# Tuning a nanobody against Vibrio cholerae VC_A0354

The target is the UPF0157 protein VC_A0354 from Vibrio cholerae serotype O1.

Target sequence: MSRGGFGGLCLGLVVMRCQPLRRALCLLGDNMQFYKADEYQASCENLYRKYELEIAALLPDASIEHIGTSSIPNAVSKGDLDILVGVNGKELENAVKLLSTLGFNEKSDTLRTPELCMLENSSGEDVAFQVVANGSEFEFFVGFRDKLRKNPELVQRYNELKISCTGWSHEEYRRKKSAFIERVLGQA

Starting nanobody, numbered sequentially along the chain: EVQLVESGGGLVQPGRSLTLSCAASGFSISTFVVGWYRQAPGKQRELVAAIGLLKINYADSVKGRFTISRDNAKNSIYLQMNSLRPEDTALYYCAALDRFILNTYWGQGTQVTVSS

Predicted structure:
Amino acid sequence: MSRGGFGGLCLGLVVMRCQPLRRALCLLGDNMQFYKADEYQASCENLYRKYELEIAALLPDASIEHIGTSSIPNAVSKGDLDILVGVNGKELENAVKLLSTLGFNEKSDTLRTPELCMLENSSGEDVAFQVVANGSEFEFFVGFRDKLRKNPELVQRYNELKISCTGWSHEEYRRKKSAFIERVLGQA
Amino acid sequence: EVQLVESGGGLVQPGRSLTLSCAASGFSISTFVVGWYRQAPGKQRELVAAIGLLKINYADSVKGRFTISRDNAKNSIYLQMNSLRPEDTALYYCAALDRFILNTYWGQGTQVTVSS
């Protein structure tokens, strides 16, 4: 039962994900505050560099990628940071164990397989590690990022989709977002 | 409304078989990663079997005894459980992951009890 990072109705303060503490309004679980790229991306990049070094120290052979919206120029975002950690599939369990020493634990109520484990920060930072097996279908995150990095009109369409979904049901938003990603990845 | 509904659980003697079914509604499972998980009392939920687009994975404890399958036309996921053991006793959950947005849907579970 998840509703983005907060869930449910609220009016209150939000801890800024890649920015200083900030207040947000939350009603019906849909108080999404989108920030323009210049409002959050510098902070996300600094945080990415910090974790990139820490991950590399624990997992010198891992592939480490800045993924998700914060890795795409001009994208609007809630300011969350996603990091892909690609490892040999036989090493995924050990990688998850080592990354827990950075305060990242398995995200509850998510599907885990030998090829995918989603970790979240225990301290309340809006940072997630997507630990994936090299060669698995979950490497699509990099492909999606790279396509949007090359195509400003796709970024504009993605931004418009996010903004236009204000007030929509959670299920309808998820469906539209999923369809957009699938379409982008299916294009030549 | 998105739903996953498990069925087929029950009390069964060791060495016997059961088939679990999971009917999905409100979405098509064809592009999802689907799986079965189980949770025994006082333990963490663990993977039993999962079908991805590229690979089917089984927990070591069930390899050779359990078979996961999917029927996209019926929008359903199945778990054939053979040679059941008392340690297979658990609440079994169906799960579906939308791999593009990493959202997971869970069923409410069906109890399997393996006892003499």

Every structure and outcome here is computed, so stronger and weaker describe predictions and not measured affinities.

1. What does Asn103→Tyr do in the binder's CDR3 loop, where the asparagine rests against target Arg174? Predicted binding is about the same, and the starting design stays. The tyrosine keeps the contact and adds a hydrogen bond to Arg174, while the backbone of binder Leu54 gains one to target Glu137. Extra hydrogen bonds evidently need not improve an interface, perhaps because they replace bonds to water.

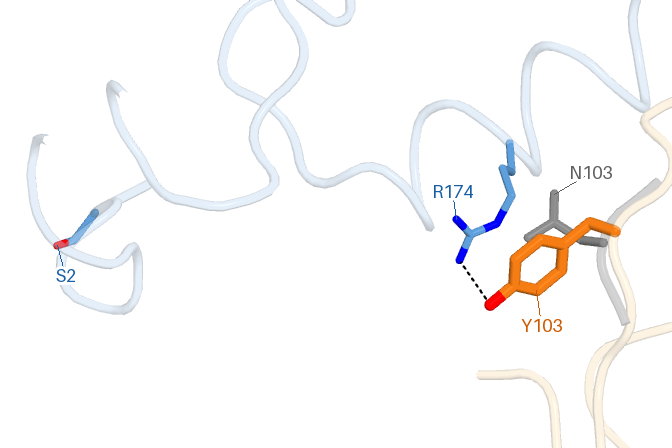
Asn103→Tyr with target Ser2 and Arg174, showing the old side chain in gray, the new one in orange and target residues in blue. Dashes in these pictures mark polar contacts in a single prediction; only those that persist from model to model count as bonds in the text.

2. What happens with Gly52→Lys and Ala96→Phe, at small binder residues that only graze target Glu137 and Leu111, respectively? Predicted binding is far weaker, and the pair is dropped. The nanobody can no longer be placed reliably on the target. One or both sites may lack room for a large side chain, though this trial cannot say which.

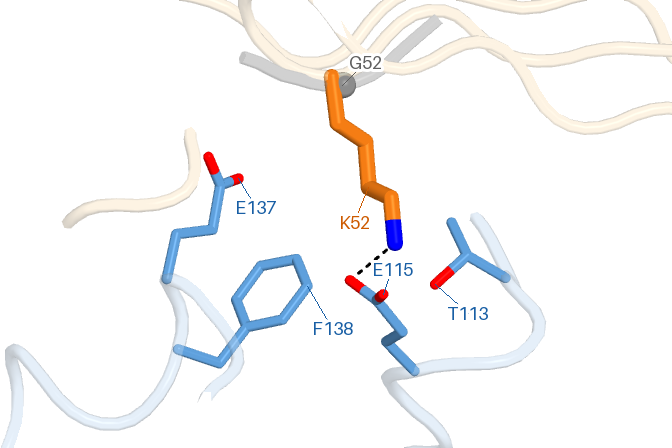
Gly52→Lys with target Thr113, Glu115, Glu137 and Phe138.

3. How do Lys55→Arg and Phe100→Pro fare together? In CDR2, Lys55 forms a salt bridge with target Glu115, and in CDR3, Phe100 lies against target Phe140, Ile181, Glu182 and Leu185. Predicted binding is stronger, making this the best design so far. Arg55 keeps the salt bridge, and Pro100 sits on the target helix at Ser178, Ile181 and Glu182. Next door, binder Arg99 gains packing against target Glu137 and Phe138 and a hydrogen bond to the Glu137 backbone. The compact, rigid proline may shape the loop in a way that helps its neighbor settle.

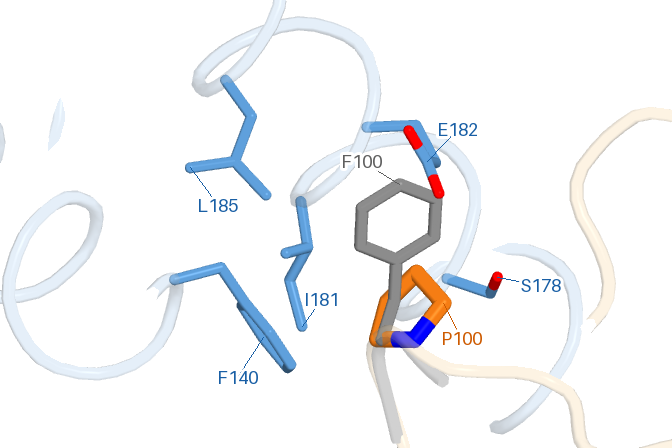
Phe100→Pro with target Phe140, Ser178, Ile181, Glu182 and Leu185.

4. What comes of combining Asn57→Val, Arg99→Trp and Thr104→Tyr? Binder Asn57 touches target Pro114, Arg99 lies along target Glu137, Phe138 and Phe140 and pairs with Glu182, and Thr104 meets target Thr110 and Leu111, hydrogen bonding to the latter's backbone. The result is much weaker predicted binding, and all three are discarded. With no dependable model of the complex, the cause is uncertain, but losing the arginine's charge or the threonine's close fit could contribute.

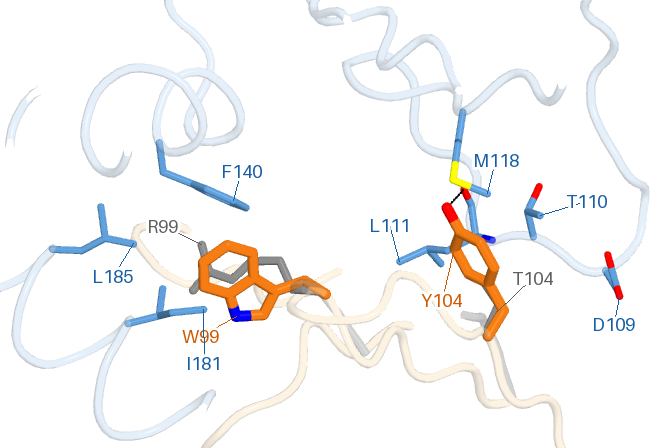
Arg99→Trp and Thr104→Tyr, with the old binder laid onto the new pose, near target Asp109, Thr110, Leu111, Met118, Phe140, Ile181 and Leu185.

5. What about Asn57→His alone, at the CDR2 residue that touches target Pro114? Predicted binding strengthens, and His57 joins the best design so far. The histidine holds on to Pro114 and also reaches target Glu115. Its flat, polar ring probably covers more of this target loop than the smaller amide does, while remaining compatible with an acidic neighbor.

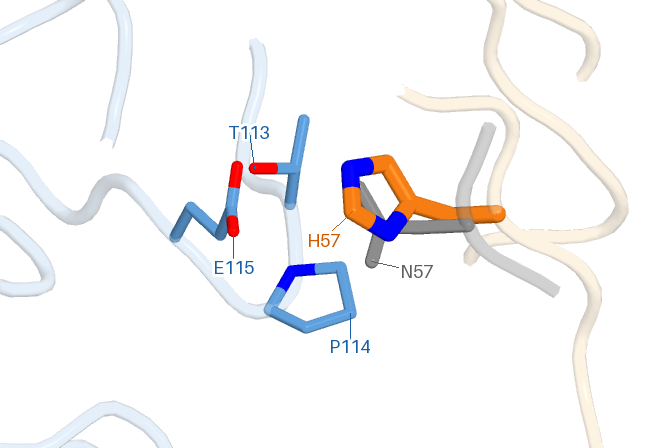
Asn57→His with target Thr113, Pro114 and Glu115.

6. What if His57→Asn is paired with Ile101→Val? The histidine covers target Pro114 and Glu115, and the isoleucine lies on target Arg174, Lys177 and Ser178. Predicted binding hardly moves, so neither change is kept. Asn57 gives up Glu115, and binder Arg55 loses a hydrogen bond to the backbone of target Gly135, while Val101 touches the same residues as isoleucine. Since histidine beats asparagine in trial 5, the valine may be offsetting a loss.

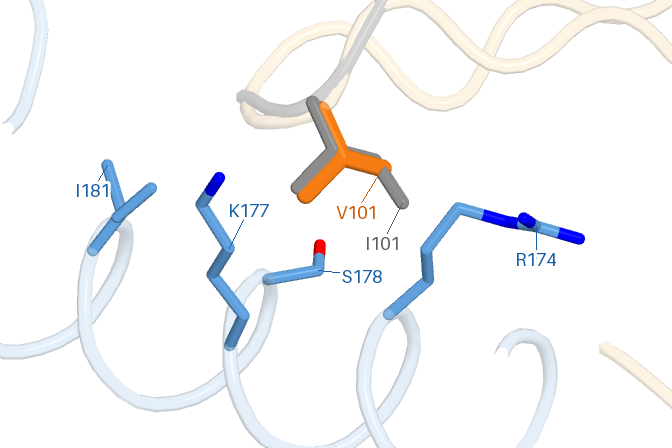
Ile101→Val with target Arg174, Lys177, Ser178 and Ile181.

7. How does the design respond to Thr31→Asn and Pro100→Phe? Thr31, in CDR1, has no lasting target contact, while Pro100 rests on target Ser178, Ile181 and Glu182. Predicted binding is slightly weaker, and the pair is set aside. Asn31 hydrogen bonds to target Glu182, and Phe100 reaches target Phe140, Leu185 and, through its backbone, Arg3. However, binder Arg99 loses its hold on target Glu137 and Phe138, which may outweigh those gains.

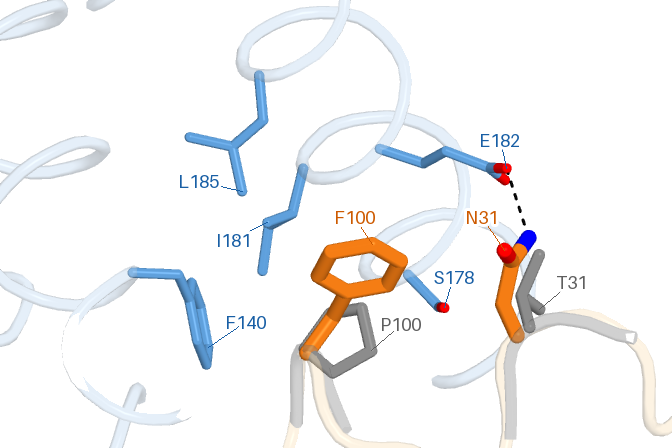
Pro100→Phe and Thr31→Asn with target Phe140, Ser178, Ile181, Glu182 and Leu185.

8. What follows from Gly52→Lys with Thr104→Phe? The glycine only brushes target Glu137, whereas the threonine fits against target Thr110 and Leu111 and bonds to the Leu111 backbone. Predicted binding becomes far weaker, with no convincing placement of the nanobody, and neither change survives. Phenylalanine is bulky and lacks threonine's hydroxyl, but Lys52 also appears in trial 2, so either could be responsible.

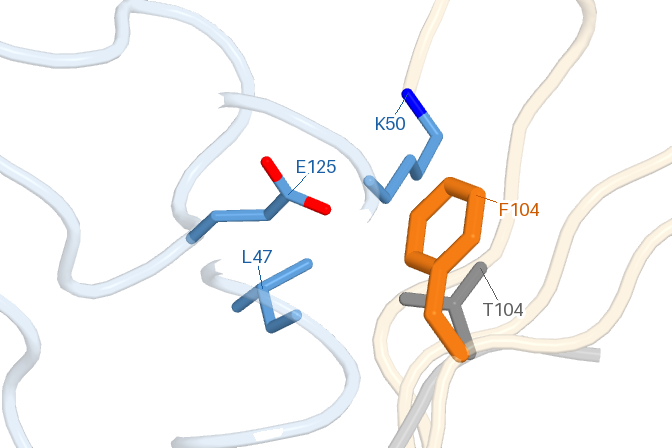
Thr104→Phe, with the old binder laid onto the new pose, near target Leu47, Lys50 and Glu125.

9. Where do Thr31→Asn, Pro100→Phe and Asn103→His lead? Binder Thr31 makes no regular contact, Pro100 meets target Ser178, Ile181 and Glu182, and Asn103 touches target Arg174. Predicted binding is essentially unchanged, and the best design so far stands. Asn31 again bonds to Glu182, Phe100 extends to target Phe140 and Leu185, and His103 stays on Arg174, while binder Arg99 loses target Glu137 and Phe140. Compared with trial 7, histidine may compensate a little, though its contacts do not show how.

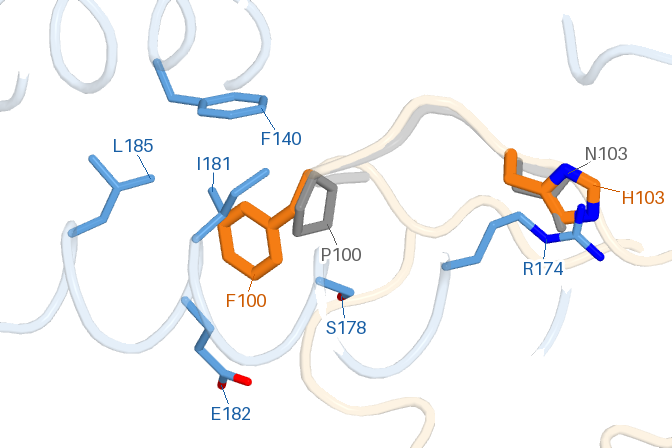
Pro100→Phe and Asn103→His with target Phe140, Arg174, Ser178, Ile181, Glu182 and Leu185.

10. What is the effect of Pro100→Leu and Leu102→Val? The proline lies on target Ser178, Ile181 and Glu182, and Leu102 nestles among target Met118, Gln130, Phe138 and Phe141. Predicted binding is much weaker, so both are dropped. Leu100 trades Ser178 for target Phe140, and Val102 retains only Phe141. Binder Arg99 also loses target Glu137, and Arg55 no longer packs against target Glu115. Valine is probably too short for this largely hydrophobic pocket, although removing the proline may share the blame.

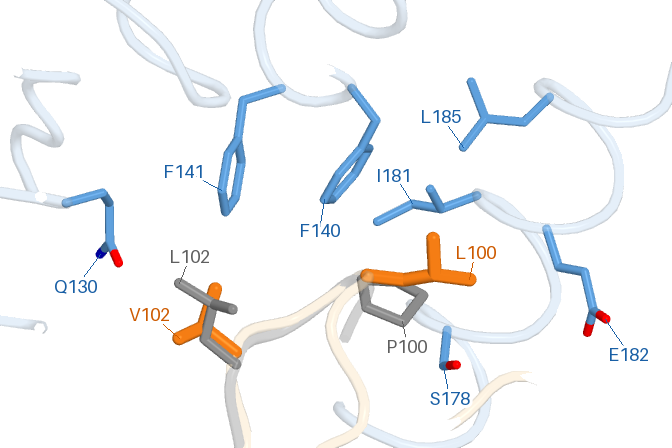
Pro100→Leu and Leu102→Val with target Gln130, Phe140, Phe141, Ser178, Ile181, Glu182 and Leu185.

11. What does Asn103→His do by itself, where the asparagine leans on target Arg174? It leaves predicted binding about level and is not carried forward. Histidine makes the same contact, while binder Glu1 and Asp98 come near the like charges of target Glu171 and Glu182, respectively. Together with trial 1, this suggests a tolerant position where asparagine, tyrosine and histidine serve similarly.

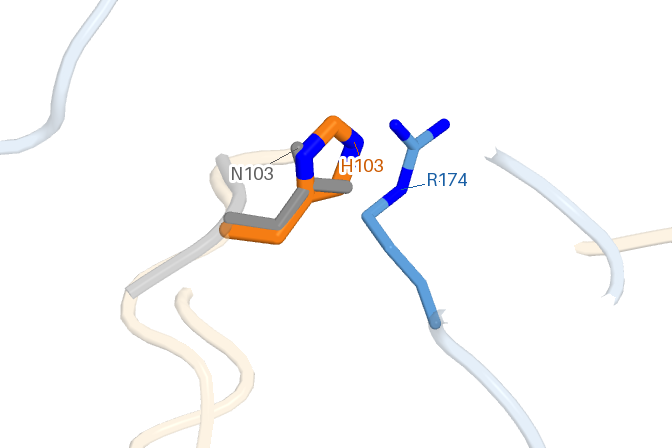
Asn103→His with target Arg174.

12. And Pro100→Phe by itself, replacing the proline that sits on target Ser178, Ile181 and Glu182? Predicted binding weakens slightly, so proline stays. The phenylalanine leaves Ser178 and adds target Phe140 and Leu185, but binder Arg99 loses its packing on Glu137 and Phe140 and its bond to the Glu137 backbone. This isolates a modest advantage for proline, plausibly because the larger ring competes with Arg99 for the same surface.

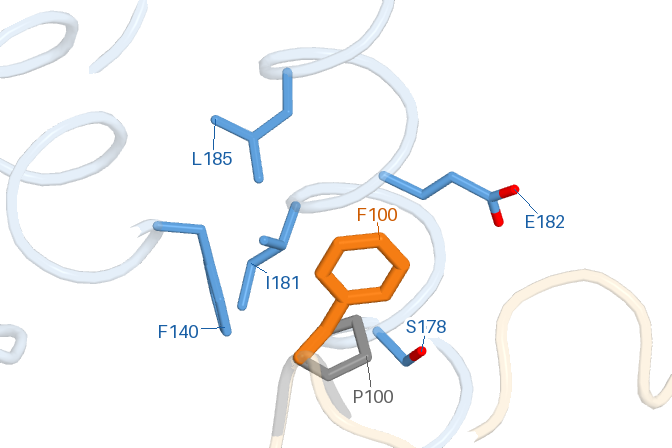
Pro100→Phe with target Phe140, Ser178, Ile181, Glu182 and Leu185.

13. How do His57→Arg and Leu97→Lys play out? The histidine contacts target Pro114 and Glu115, and the leucine spans target Leu111 and Phe138. Far weaker predicted binding rules the pair out. No trustworthy arrangement of the complex emerges, so there are no new contacts to interpret. Placing a charged lysine against hydrophobic side chains is likely to be costly, but the arginine may matter too.

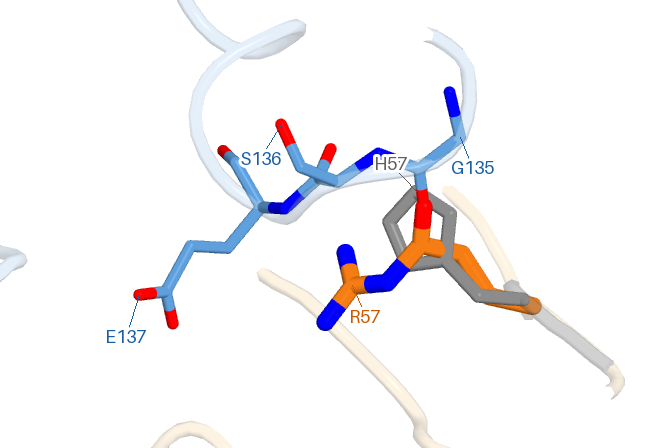
His57→Arg, with the old binder laid onto the new pose, near target Gly135, Ser136 and Glu137.

14. What do Pro100→Phe, Ile101→Val and Asn103→His add up to? All three old residues face one target helix: Pro100 at Ser178, Ile181 and Glu182, Ile101 at Arg174, Lys177 and Ser178, and Asn103 at Arg174. Predicted binding holds roughly steady, and nothing is adopted. These contacts persist, and Phe100 adds target Phe140 and Leu185. Binder Arg99 swaps its hydrogen bond to the target Glu137 backbone for one to Gln187, and Arg55 loses its bond to target Gly135. Gains and losses appear to cancel.

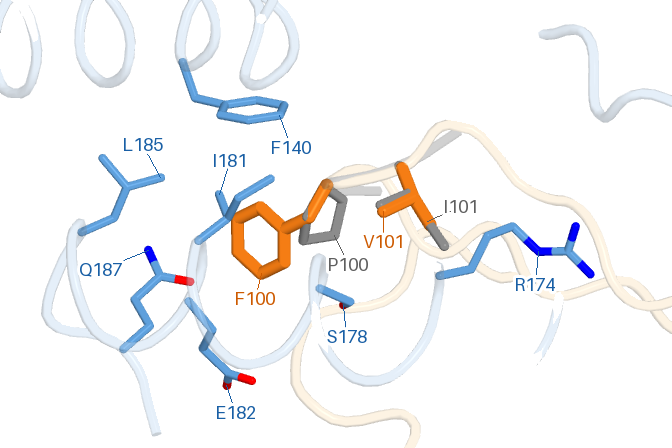
Pro100→Phe and Ile101→Val with target Phe140, Arg174, Ser178, Ile181, Glu182, Leu185 and Gln187.

15. What happens with His57→Arg alone, where the ring lies against target Pro114 and Glu115? Predicted binding is far weaker, and histidine is retained. Arginine keeps both contacts and even forms a salt bridge with Glu115, but binder Leu54 loses target Ser136 and Arg55 loses its bond to the target Gly135 backbone. A long cation so close to Arg55 may unsettle CDR2, although the contacts do not fully explain so large a drop.

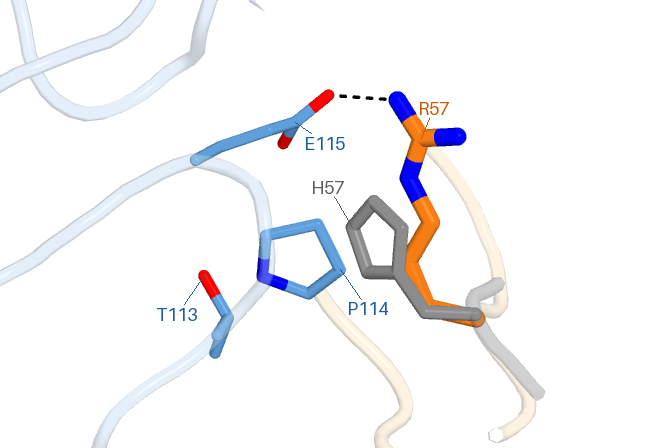
His57→Arg with target Thr113, Pro114 and Glu115.

16. How about Thr31→Asn, Ala95→Val and Ile101→Val? Binder Thr31 has no consistent partner, Ala95 just grazes target Leu111, and Ile101 touches target Arg174, Lys177 and Ser178. Predicted binding is slightly stronger, and all three enter the best design so far. Asn31 rests on target Glu182, Val95 packs against Leu111, and Val101 keeps Lys177 and Ser178. Fuller hydrophobic packing around Leu111 is a plausible reason, but no variant tests Val95 alone.

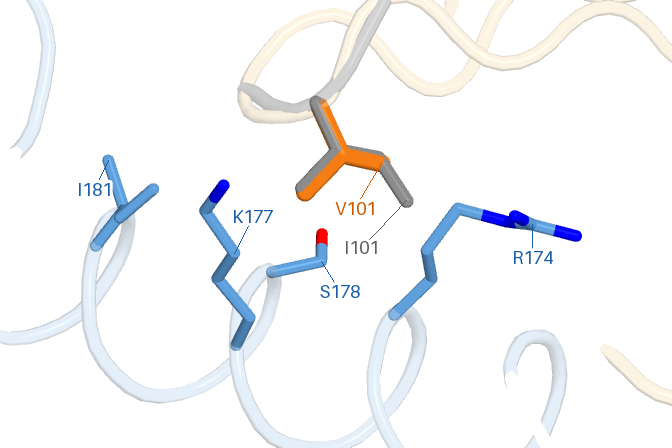
Ile101→Val with target Arg174, Lys177, Ser178 and Ile181.

17. What results from Gly52→Arg, His57→Tyr and Arg99→Val? The glycine skims target Glu137, the histidine covers target Pro114 and Glu115, and Arg99 lies on target Glu137, Phe138 and Phe140 while pairing with Glu182. Predicted binding weakens sharply, and the set is discarded. Arg52 forms a salt bridge with Glu137, but binder Leu53 loses its packing and backbone hydrogen bond there, and binder Val33 loses Phe138. Tyr57 touches only Pro114, and Val99 keeps just the phenylalanines. The new charge pairing probably cannot repay these losses.

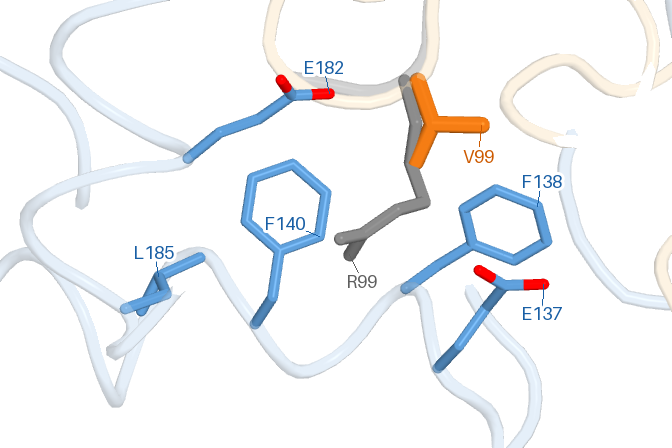
Arg99→Val with target Glu137, Phe138, Phe140, Glu182 and Leu185.

18. How do Gly52→Tyr, Pro100→Arg and Leu102→Val fare? Binder Gly52 scarcely meets target Glu137, Pro100 sits on target Ser178, Ile181 and Glu182, and Leu102 reaches target Met118, Gln130, Phe138 and Phe141. Predicted binding is much weaker, and none is kept. The nanobody's position is too uncertain to read contacts from. Crowding at 52 and an underfilled pocket at 102 would fit earlier trials, but their effects cannot be separated from that of Arg100.

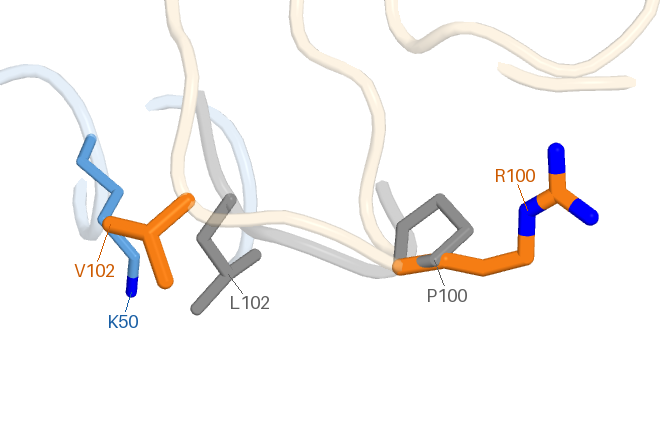
Leu102→Val and Pro100→Arg, with the old binder laid onto the new pose, near target Lys50.

The best design overall comes from trial 16 and carries Thr31→Asn, Lys55→Arg, Asn57→His, Ala95→Val, Phe100→Pro and Ile101→Val. Its predicted binding is far stronger than that of the starting nanobody, and its interface is modelled with confidence.

Final sequence: EVQLVESGGGLVQPGRSLTLSCAASGFSISNFVVGWYRQAPGKQRELVAAIGLLRIHYADSVKGRFTISRDNAKNSIYLQMNSLRPEDTALYYCVALDRPVLNTYWGQGTQVTVSS

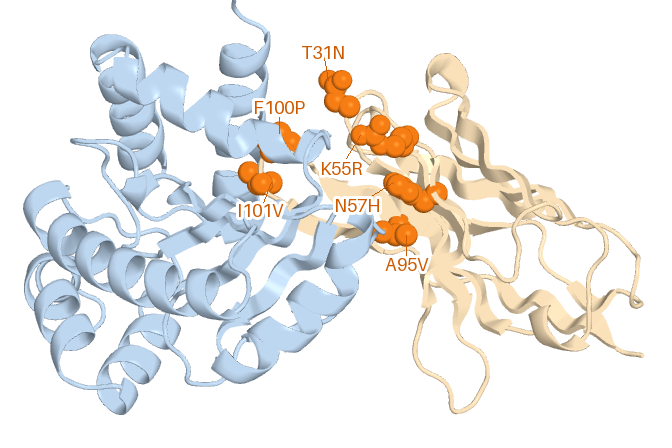
The whole final complex, with the target in pale blue, the binder in pale orange and side chains that differ from the start as orange spheres.

So what does this target want from a binder? The predictions favor a hydrophobic center, with binder Val33, Val95 and Leu97 around target Leu111, and Val33 and Leu97 also meeting Phe138. Binder position 102 appears to need leucine's reach toward target Met118, Gln130, Phe138 and Phe141. Alongside, binder Tyr37, Thr104 and Trp106 hydrogen bond to the backbone of the target loop from Asp109 to Arg112.

Around that center, the favored design pairs binder Arg55 with target Glu115 and binder Arg99 with target Glu182. The clearest single preferences are histidine at 57, against target Pro114 and Glu115, and more modestly proline at 100, which seems to leave room for Arg99. Position 101 appears to accept isoleucine or valine, and 103 takes asparagine, histidine or tyrosine.

The predictions argue directly against arginine at 57. They also disfavor designs with large residues at 52 or 96, lysine at 97, aromatic rings at 104, valine at 102 or a hydrophobic replacement for Arg99, though these changes are only tested alongside others. In these models, a new salt bridge or hydrogen bond is no guarantee of stronger predicted binding, especially when neighboring residues lose their contacts.